Student: The target is a Corynebacterium RelE family toxin from a type II toxin-antitoxin system: MNLRPSVAWQIEFSPRARKAVRRLDKQVQRRLFQVLGDLSRLNDPRVRGKALVGGMSGLWRWRVGDYRVIAEIQDDTVTVLVVDVGHRGEIYR

The starting binder is a nanobody: EVQLVESGGGLVQPGGSLRLSCAASGRTSSIYTMAWFRQAPGQEREFVAGISWSDGSTLYADSVRGRFTNSRDNSKNTLYLQMNSLRAEDTAVYYCAAFSGNYPGIMSEDFAYDYWGQGTLVTVSS

Here is the predicted structure of the unmutated complex.
Amino acid sequence: MNLRPSVAWQIEFSPRARKAVRRLDKQVQRRLFQVLGDLSRLNDPRVRGKALVGGMSGLWRWRVGDYRVIAEIQDDTVTVLVVDVGHRGEIYR
Amino acid sequence: EVQLVESGGGLVQPGGSLRLSCAASGRTSSIYTMAWFRQAPGQEREFVAGISWSDGSTLYADSVRGRFTNSRDNSKNTLYLQMNSLRAEDTAVYYCAAFSGNYPGIMSEDFAYDYWGQGTLVTVSS
Repeated sequence: MNLRPSVAWQIEFSPRARKAVRRLDKQVQRRLFQVLGDLSRLNDPRVRGKALVGGMSGLWRWRVGDYRVIAEIQDDTVTVLVVDVGHRGEIYR
Repeated sequence: EVQLVESGGGLVQPGGSLRLSCAASGRTSSIYTMAWFRQAPGQEREFVAGISWSDGSTLYADSVRGRFTNSRDNSKNTLYLQMNSLRAEDTAVYYCAAFSGNYPGIMSEDFAYDYWGQGTLVTVSS
């Protein structure tokens, strides 16, 4: 019996987030996928993130160097839906 | 780094079969996922099939499910794509891609992949 149940969170990107990621240089993209890989292995990706408030209530944020990843966590499908990626000085406008 | 070389493309009639190969060389121990993408003229590059190098799990695009099969030969660091029941809409340049990041799933987004082959042309025409 090889029971290795790993809850691996699926990472998906909204159209807005895809456009944002395509504009990043490759080194930032690689670092992004390293961070997303680490998050996908957690039982709960929220433990390394910060809940957003106000007009962004229900979303979560993680850091990737000077960039921020904003996502919706969908527990019922075990999915992290990335809705935006951007530089810390720009992404909260 | 990682080098990928595709082969096996060609001209085939509708309903026919082809087997594509992608030989990986270089720092292959860092590969987590390999995938096939394809691009027809004037179209965006699209995911076809992927396979996890760690556990052999697979993911297929809906348009190819049941017709295409990924498999691998770890001893040769080679990924295969068996394409059966080929259709005209399968005509495209097929690219092999490798992801070396630490992500356990199969990414369907082309920007996740670090290494790319030159592509091999598949033409399905009567």

How does it sit on the target?

Tutor: All structures and outcomes here are computed predictions, with no measurements behind them. Numbering runs sequentially along each chain, without an antibody scheme.

The nanobody engages through its CDR3 loop. Its F111 nestles among target F13, R18, V21, R22 and F33, while its Y103 lies against target I11, G37 and S40. Binder E109, D110 and D114 form salt bridges with target R18, R22 and R30, respectively.

Student: Is the design with E to Y at position 109 worse at binding than the start?

Tutor: No, it's predicted to be far better, and becomes the baseline for further mutations. Tyrosine gives up the salt bridge but still rests against target F13 and R18, adding hydrogen bonds to E12 and the F13 backbone. Its ring and hydroxyl seem to suit a site offering both packing and polar partners.

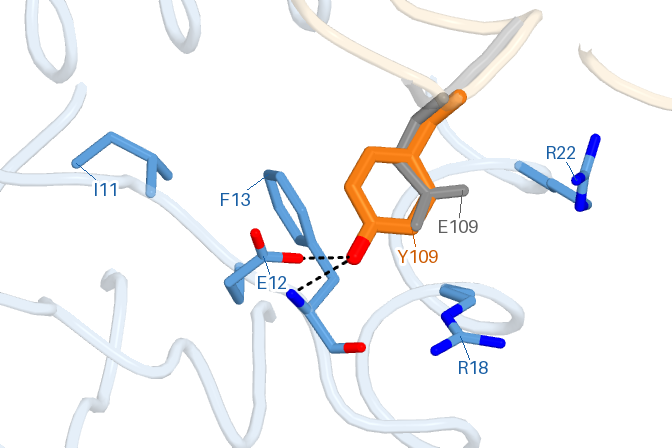
E to Y at position 109 near target E12, F13 and R18, with the old side chain gray, the new orange and target residues blue. Only one of the repeated predictions is pictured each time, with dashes for its possible hydrogen bonds; a bond that most other predictions lack is treated as absent in the text.

Student: Would you expect Y to I at position 109 to destabilise the complex?

Tutor: Yes, the predicted loss is large. Isoleucine touches target F13, R18, V21 and F33, but both hydrogen bonds disappear and the pose shifts. Hydrophobic contact apparently can't replace them.

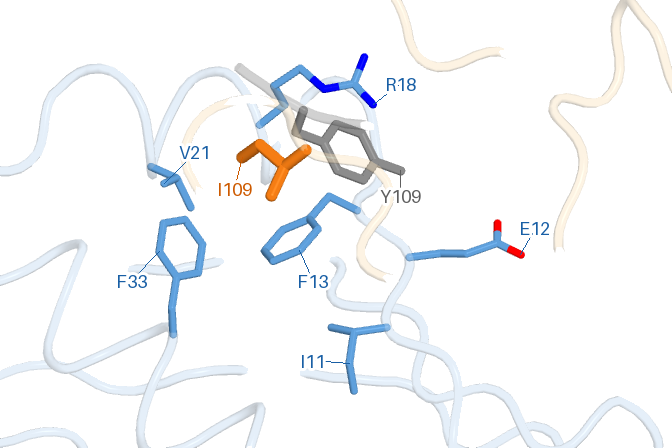
Y to I at position 109, with target F13, R18, V21 and F33.

Student: How's binding affected by F to W at position 111?

Tutor: Very negatively, in the prediction. Phenylalanine fits between the target's helix and F13 on its strand, whereas the tryptophan design can't be placed reliably. The larger ring may not fit.

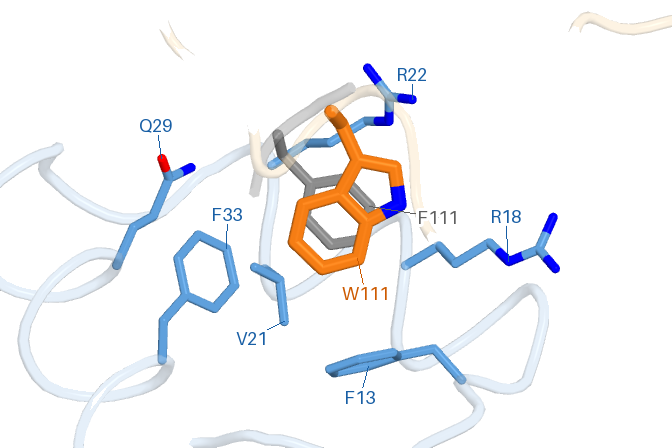
F to W at position 111, with target F13, V21 and F33.

Student: Tell me whether S to D at position 100 plus Y to E at position 109 binds better or worse than the baseline.

Tutor: Far worse, as modelled. Glutamate regains the salt bridge to target R18 but loses the hydrogen bonds to E12 and F13. Neither residue at position 100 makes a lasting contact, so undoing the earlier gain is the likelier cause.

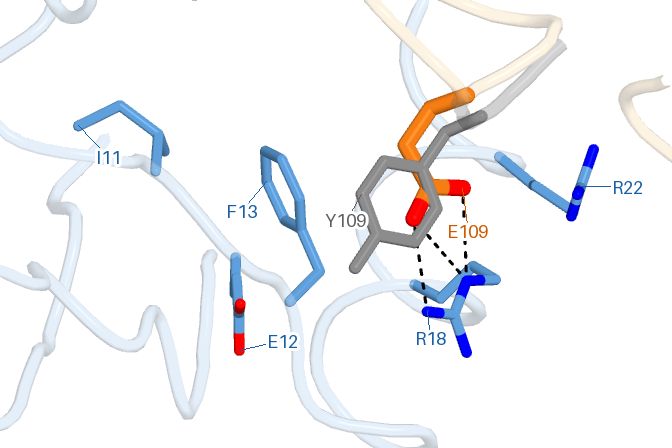
Y to E at position 109, with target E12, F13 and R18.

Student: Is F to V at position 111 a gain, a loss or neutral?

Tutor: A predicted loss. Valine touches target R22, Q29 and F33 but no longer reaches F13, R18 or V21, suggesting it underfills the site. Binder Y109 picks up target V21 and F33 while losing its bonds to E12 and F13.

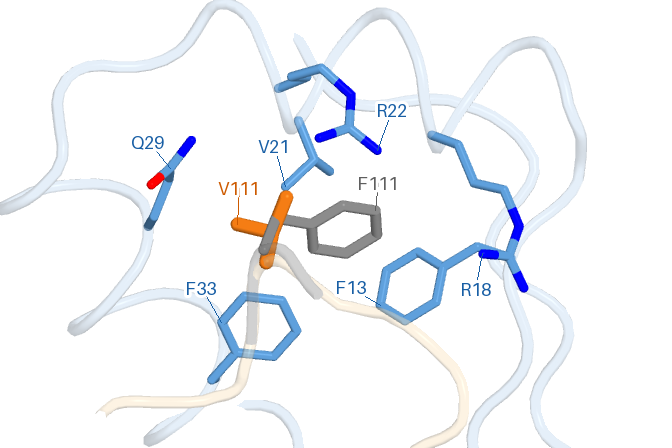
F to V at position 111, with target R22, Q29 and F33.

Student: Should F to K at position 111 be avoided?

Tutor: Yes, predicted binding drops sharply, and no dependable arrangement emerges. A positive charge probably sits poorly among the target's hydrophobic residues and beside its R18 and R22.

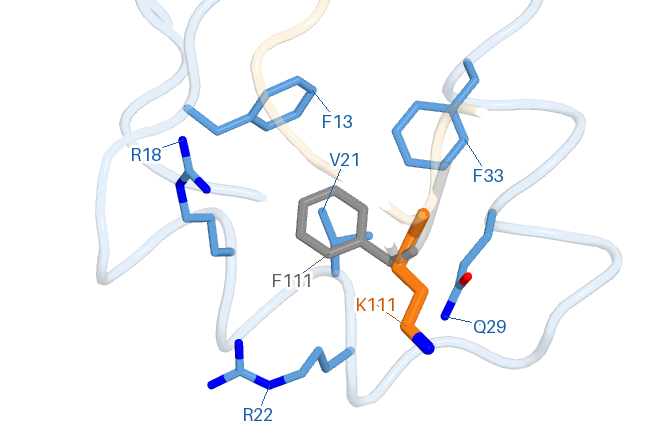
F to K at position 111, with target R18, V21 and R22.

Student: Is Y to L at position 109 worse than the baseline?

Tutor: Yes, it's computed to be worse. Leucine keeps contact with target F13 and R18 and adds F33, but its side chain can't hydrogen-bond. That again points to tyrosine's hydroxyl.

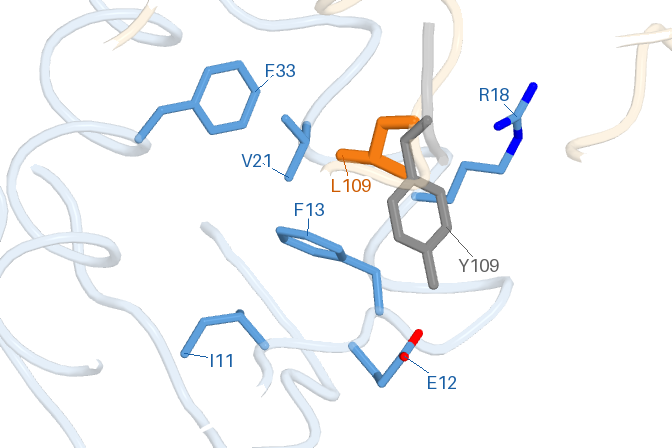
Y to L at position 109, with target F13, R18 and F33.

Student: Would Y to H at position 103 with Y to D at position 109 destabilise the complex?

Tutor: Yes, it's expected to be much less stable. Histidine only grazes the target, losing tyrosine's packing and its bond to the I11 backbone. Aspartate pairs with target R18 and R22 but lets go of E12 and F13. Either mutation could be responsible.

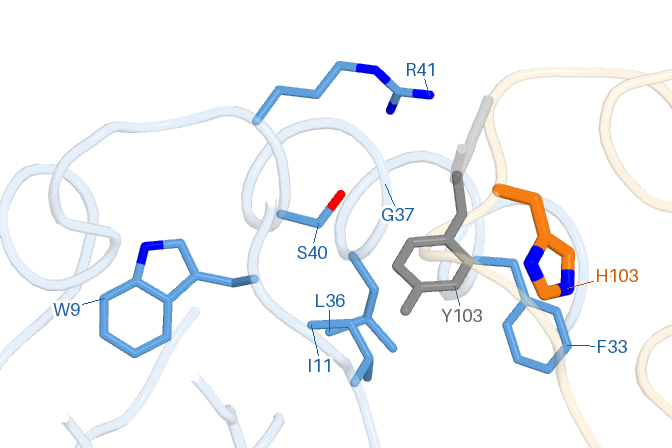
Y to H at position 103, with target I11, G37 and S40.

Student: How's binding affected by F to L at position 99 with Y to E at position 109?

Tutor: The predicted effect is strongly negative, with no trustworthy placement. Binder F99 only brushes target F33 in the baseline, so losing tyrosine's hydrogen bonds is the more obvious suspect, though the mutations aren't separated here.

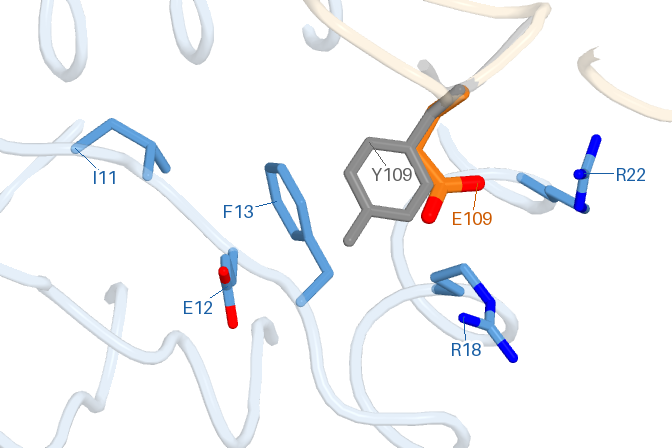
Y to E at position 109, with target E12, F13 and R18.

Student: Does Y to K at position 109 leave binding better or worse?

Tutor: Far worse by prediction, and the binder's position is uncertain. Lysine might conceivably pair with target E12, but it lacks the ring and may be repelled by target R18.

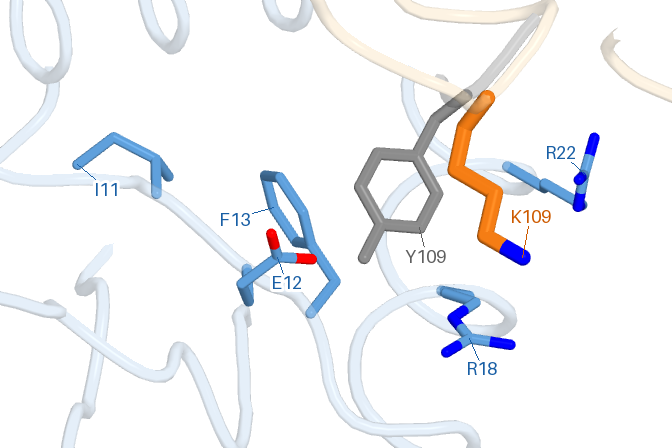
Y to K at position 109, overlaid on the earlier pose near target E12 and R18.

Student: How would you label Y to L at position 32 with Y to W at position 103: gain, loss or neutral?

Tutor: A computed loss. Position 32, in CDR1, loses a faint contact with target R41. Tryptophan lies against target F33 and G37 but gives up I11 and S40, including the backbone hydrogen bond. That may matter more, but it isn't isolated.

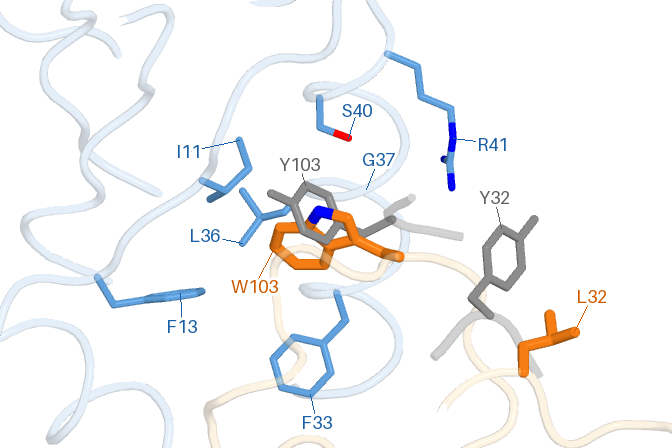
Y to W at position 103 and Y to L at position 32, with target I11, F33, G37 and R41.

Student: Should G to L at position 101 with G to Q at position 105 be avoided?

Tutor: No, it greatly boosts predicted binding, and this design, still carrying Y109, becomes the baseline. Neither glycine has a steady contact. Leucine now lies along target R30, F33 and Q34, while glutamine meets Q10 and I11 and hydrogen-bonds to the I11 backbone. Binder Y103 trades its own bond to I11 for one to the target's F33 backbone, and gains packing on F33 and L36. The pair seems to fill unused space against helix and strand, though neither mutation can take sole credit.

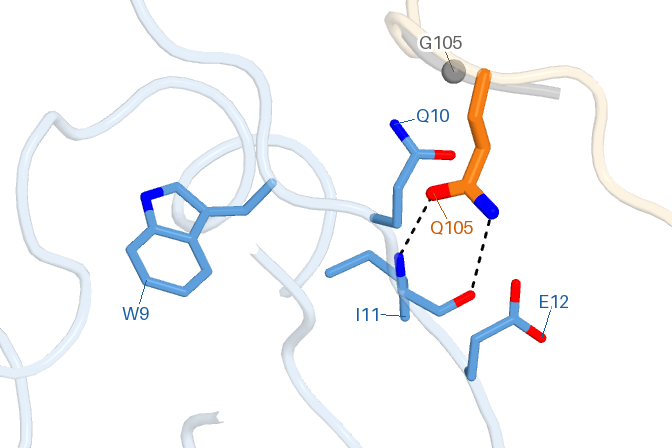
G to Q at position 105, with target Q10 and I11.

Student: Is Q to Y at position 105 with D to Y at position 110 worse than this new baseline?

Tutor: Yes, it's modelled as worse. Binder Y105 bonds to the backbone of target A8 instead of I11, and binder Y110 touches target R22 without aspartate's salt bridge. Binder E44 picks up that arginine, but Y103 loses its hold on target F33 and L36.

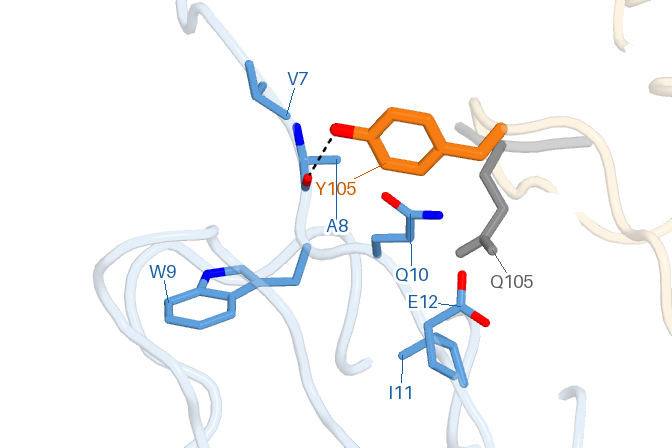
Q to Y at position 105, with target A8, W9, Q10 and I11.

Student: Would you expect F to L at position 111 to destabilise the complex?

Tutor: Yes, severely, according to the prediction. There's no reliable structure to inspect, but hydrophobicity alone seems insufficient. The site between target F13 and F33 may need a flat ring.

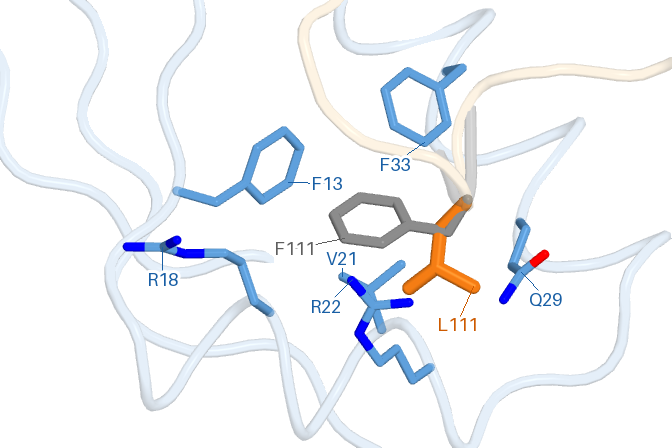
F to L at position 111, overlaid on the earlier pose near target F13 and F33.

Student: What happens to binding with L to F at position 101 and Y to N at position 109?

Tutor: It's predicted to fall steeply, with no clear docking arrangement. Phenylalanine might crowd the target helix where leucine fits, and asparagine is probably too short to reproduce tyrosine's contacts.

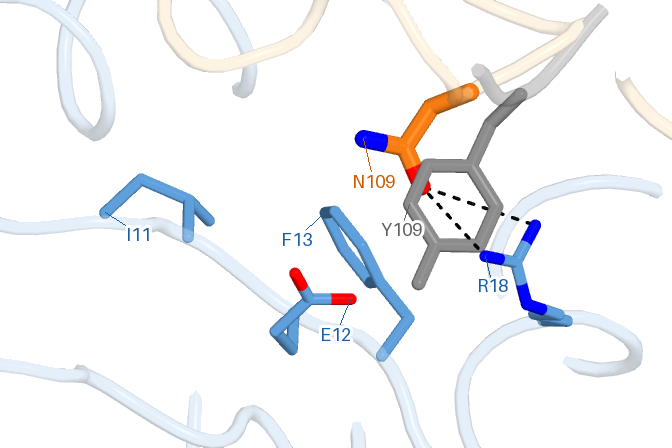
Y to N at position 109, with target E12, F13 and R18.

Student: Tell me whether F to E at position 111 binds better or worse.

Tutor: Far worse, as computed, and the pose is unresolved. Target R18 and R22 are nearby, but burying a carboxylate against V21 and F33 would probably be costly.

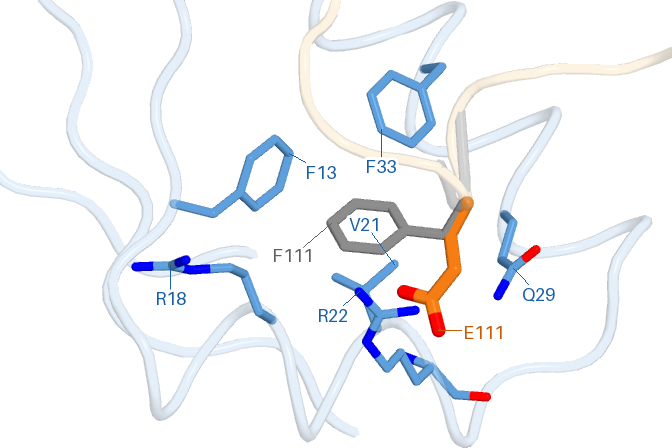
F to E at position 111, overlaid on the earlier pose near target R18, V21, R22 and F33.

Student: Gain, loss or neutral for L to F at position 101 with F to N at position 111?

Tutor: A large predicted loss, without a credible placement. Small, polar asparagine is unlikely to replace the ring's packing, although the mutation at 101 may contribute too.

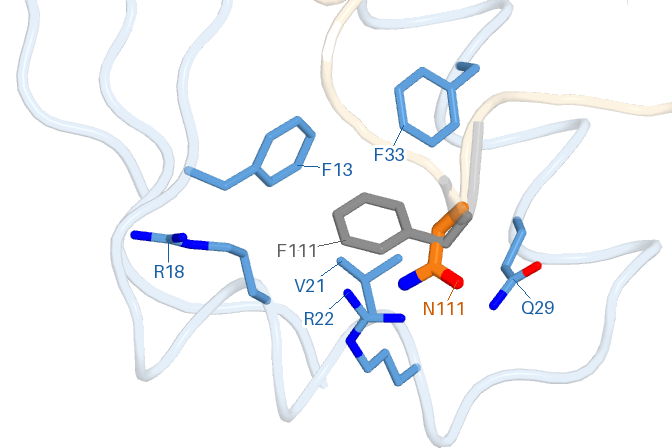
F to N at position 111, overlaid on the earlier pose near target F13, V21 and F33.

Student: Should Y to N at position 109 with F to Q at position 111 be avoided?

Tutor: Yes, expected binding drops greatly. The new contacts can't be read with confidence, but both rings that rest on target F13 and R18 give way to polar amides.

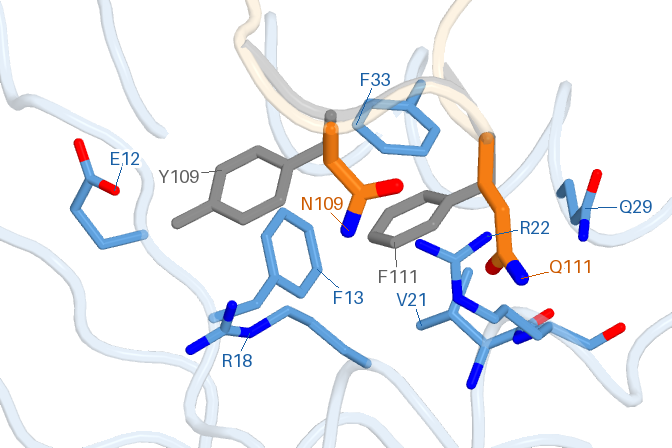
F to Q at position 111 and Y to N at position 109, overlaid on the earlier pose near target F13 and R18.

Student: Is Q to G at position 105 with F to Y at position 111 worse than the baseline?

Tutor: Yes, far worse in the prediction, with no settled pose. Glycine removes the side chain that meets target Q10 and I11, and tyrosine's hydroxyl may be unwelcome in the hydrophobic site. Their effects can't be separated.

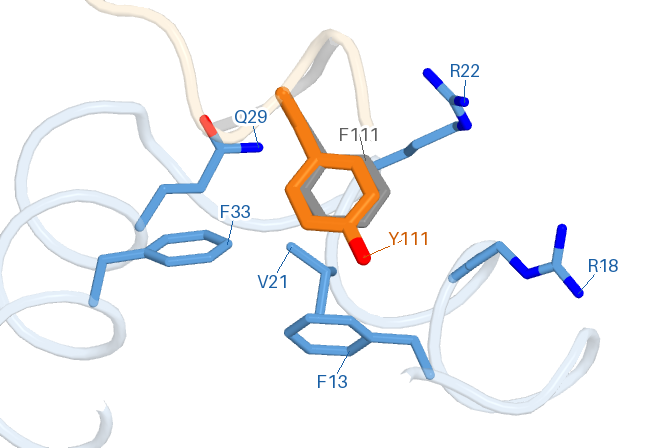
F to Y at position 111, overlaid on the earlier pose near target F13, V21 and F33.

Student: Which design comes out best overall?

Tutor: The one combining E to Y at position 109, G to L at position 101 and G to Q at position 105. It's predicted to bind far better than the start, with a confidently modelled interface: EVQLVESGGGLVQPGGSLRLSCAASGRTSSIYTMAWFRQAPGQEREFVAGISWSDGSTLYADSVRGRFTNSRDNSKNTLYLQMNSLRAEDTAVYYCAAFSLNYPQIMSYDFAYDYWGQGTLVTVSS

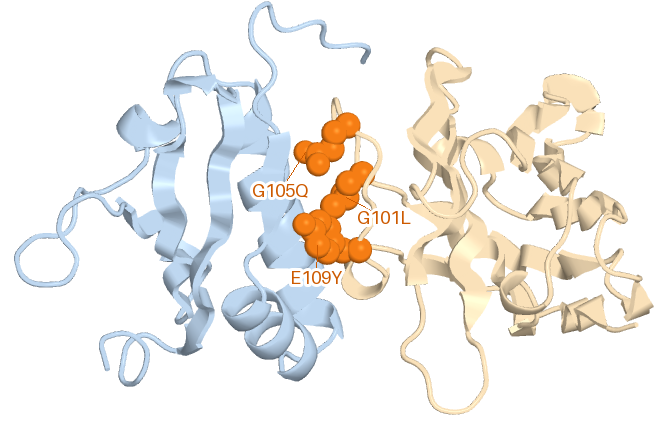
The whole final complex, with the target pale blue, the binder pale orange and side chains differing from the start as orange spheres.

Student: So what does this target want from a binder?

Tutor: The predictions favor a CDR3 that covers the hydrophobic surface around target F13 and F33 and hydrogen-bonds to the neighbouring strand. That means phenylalanine at binder position 111 for packing, and tyrosine at 109 to reach target E12 and the F13 backbone. They also favor leucine at 101 together with glutamine at 105, spanning helix and strand. Tyrosine at 103 and the acidic D110 and D114, facing target R22 and R30, support the modelled interface, though none is tested alone.

The predictions argue against larger, aliphatic or charged replacements at 111, and against trading the tyrosine at 109 for plain hydrophobic bulk or a charge, even one that makes a salt bridge.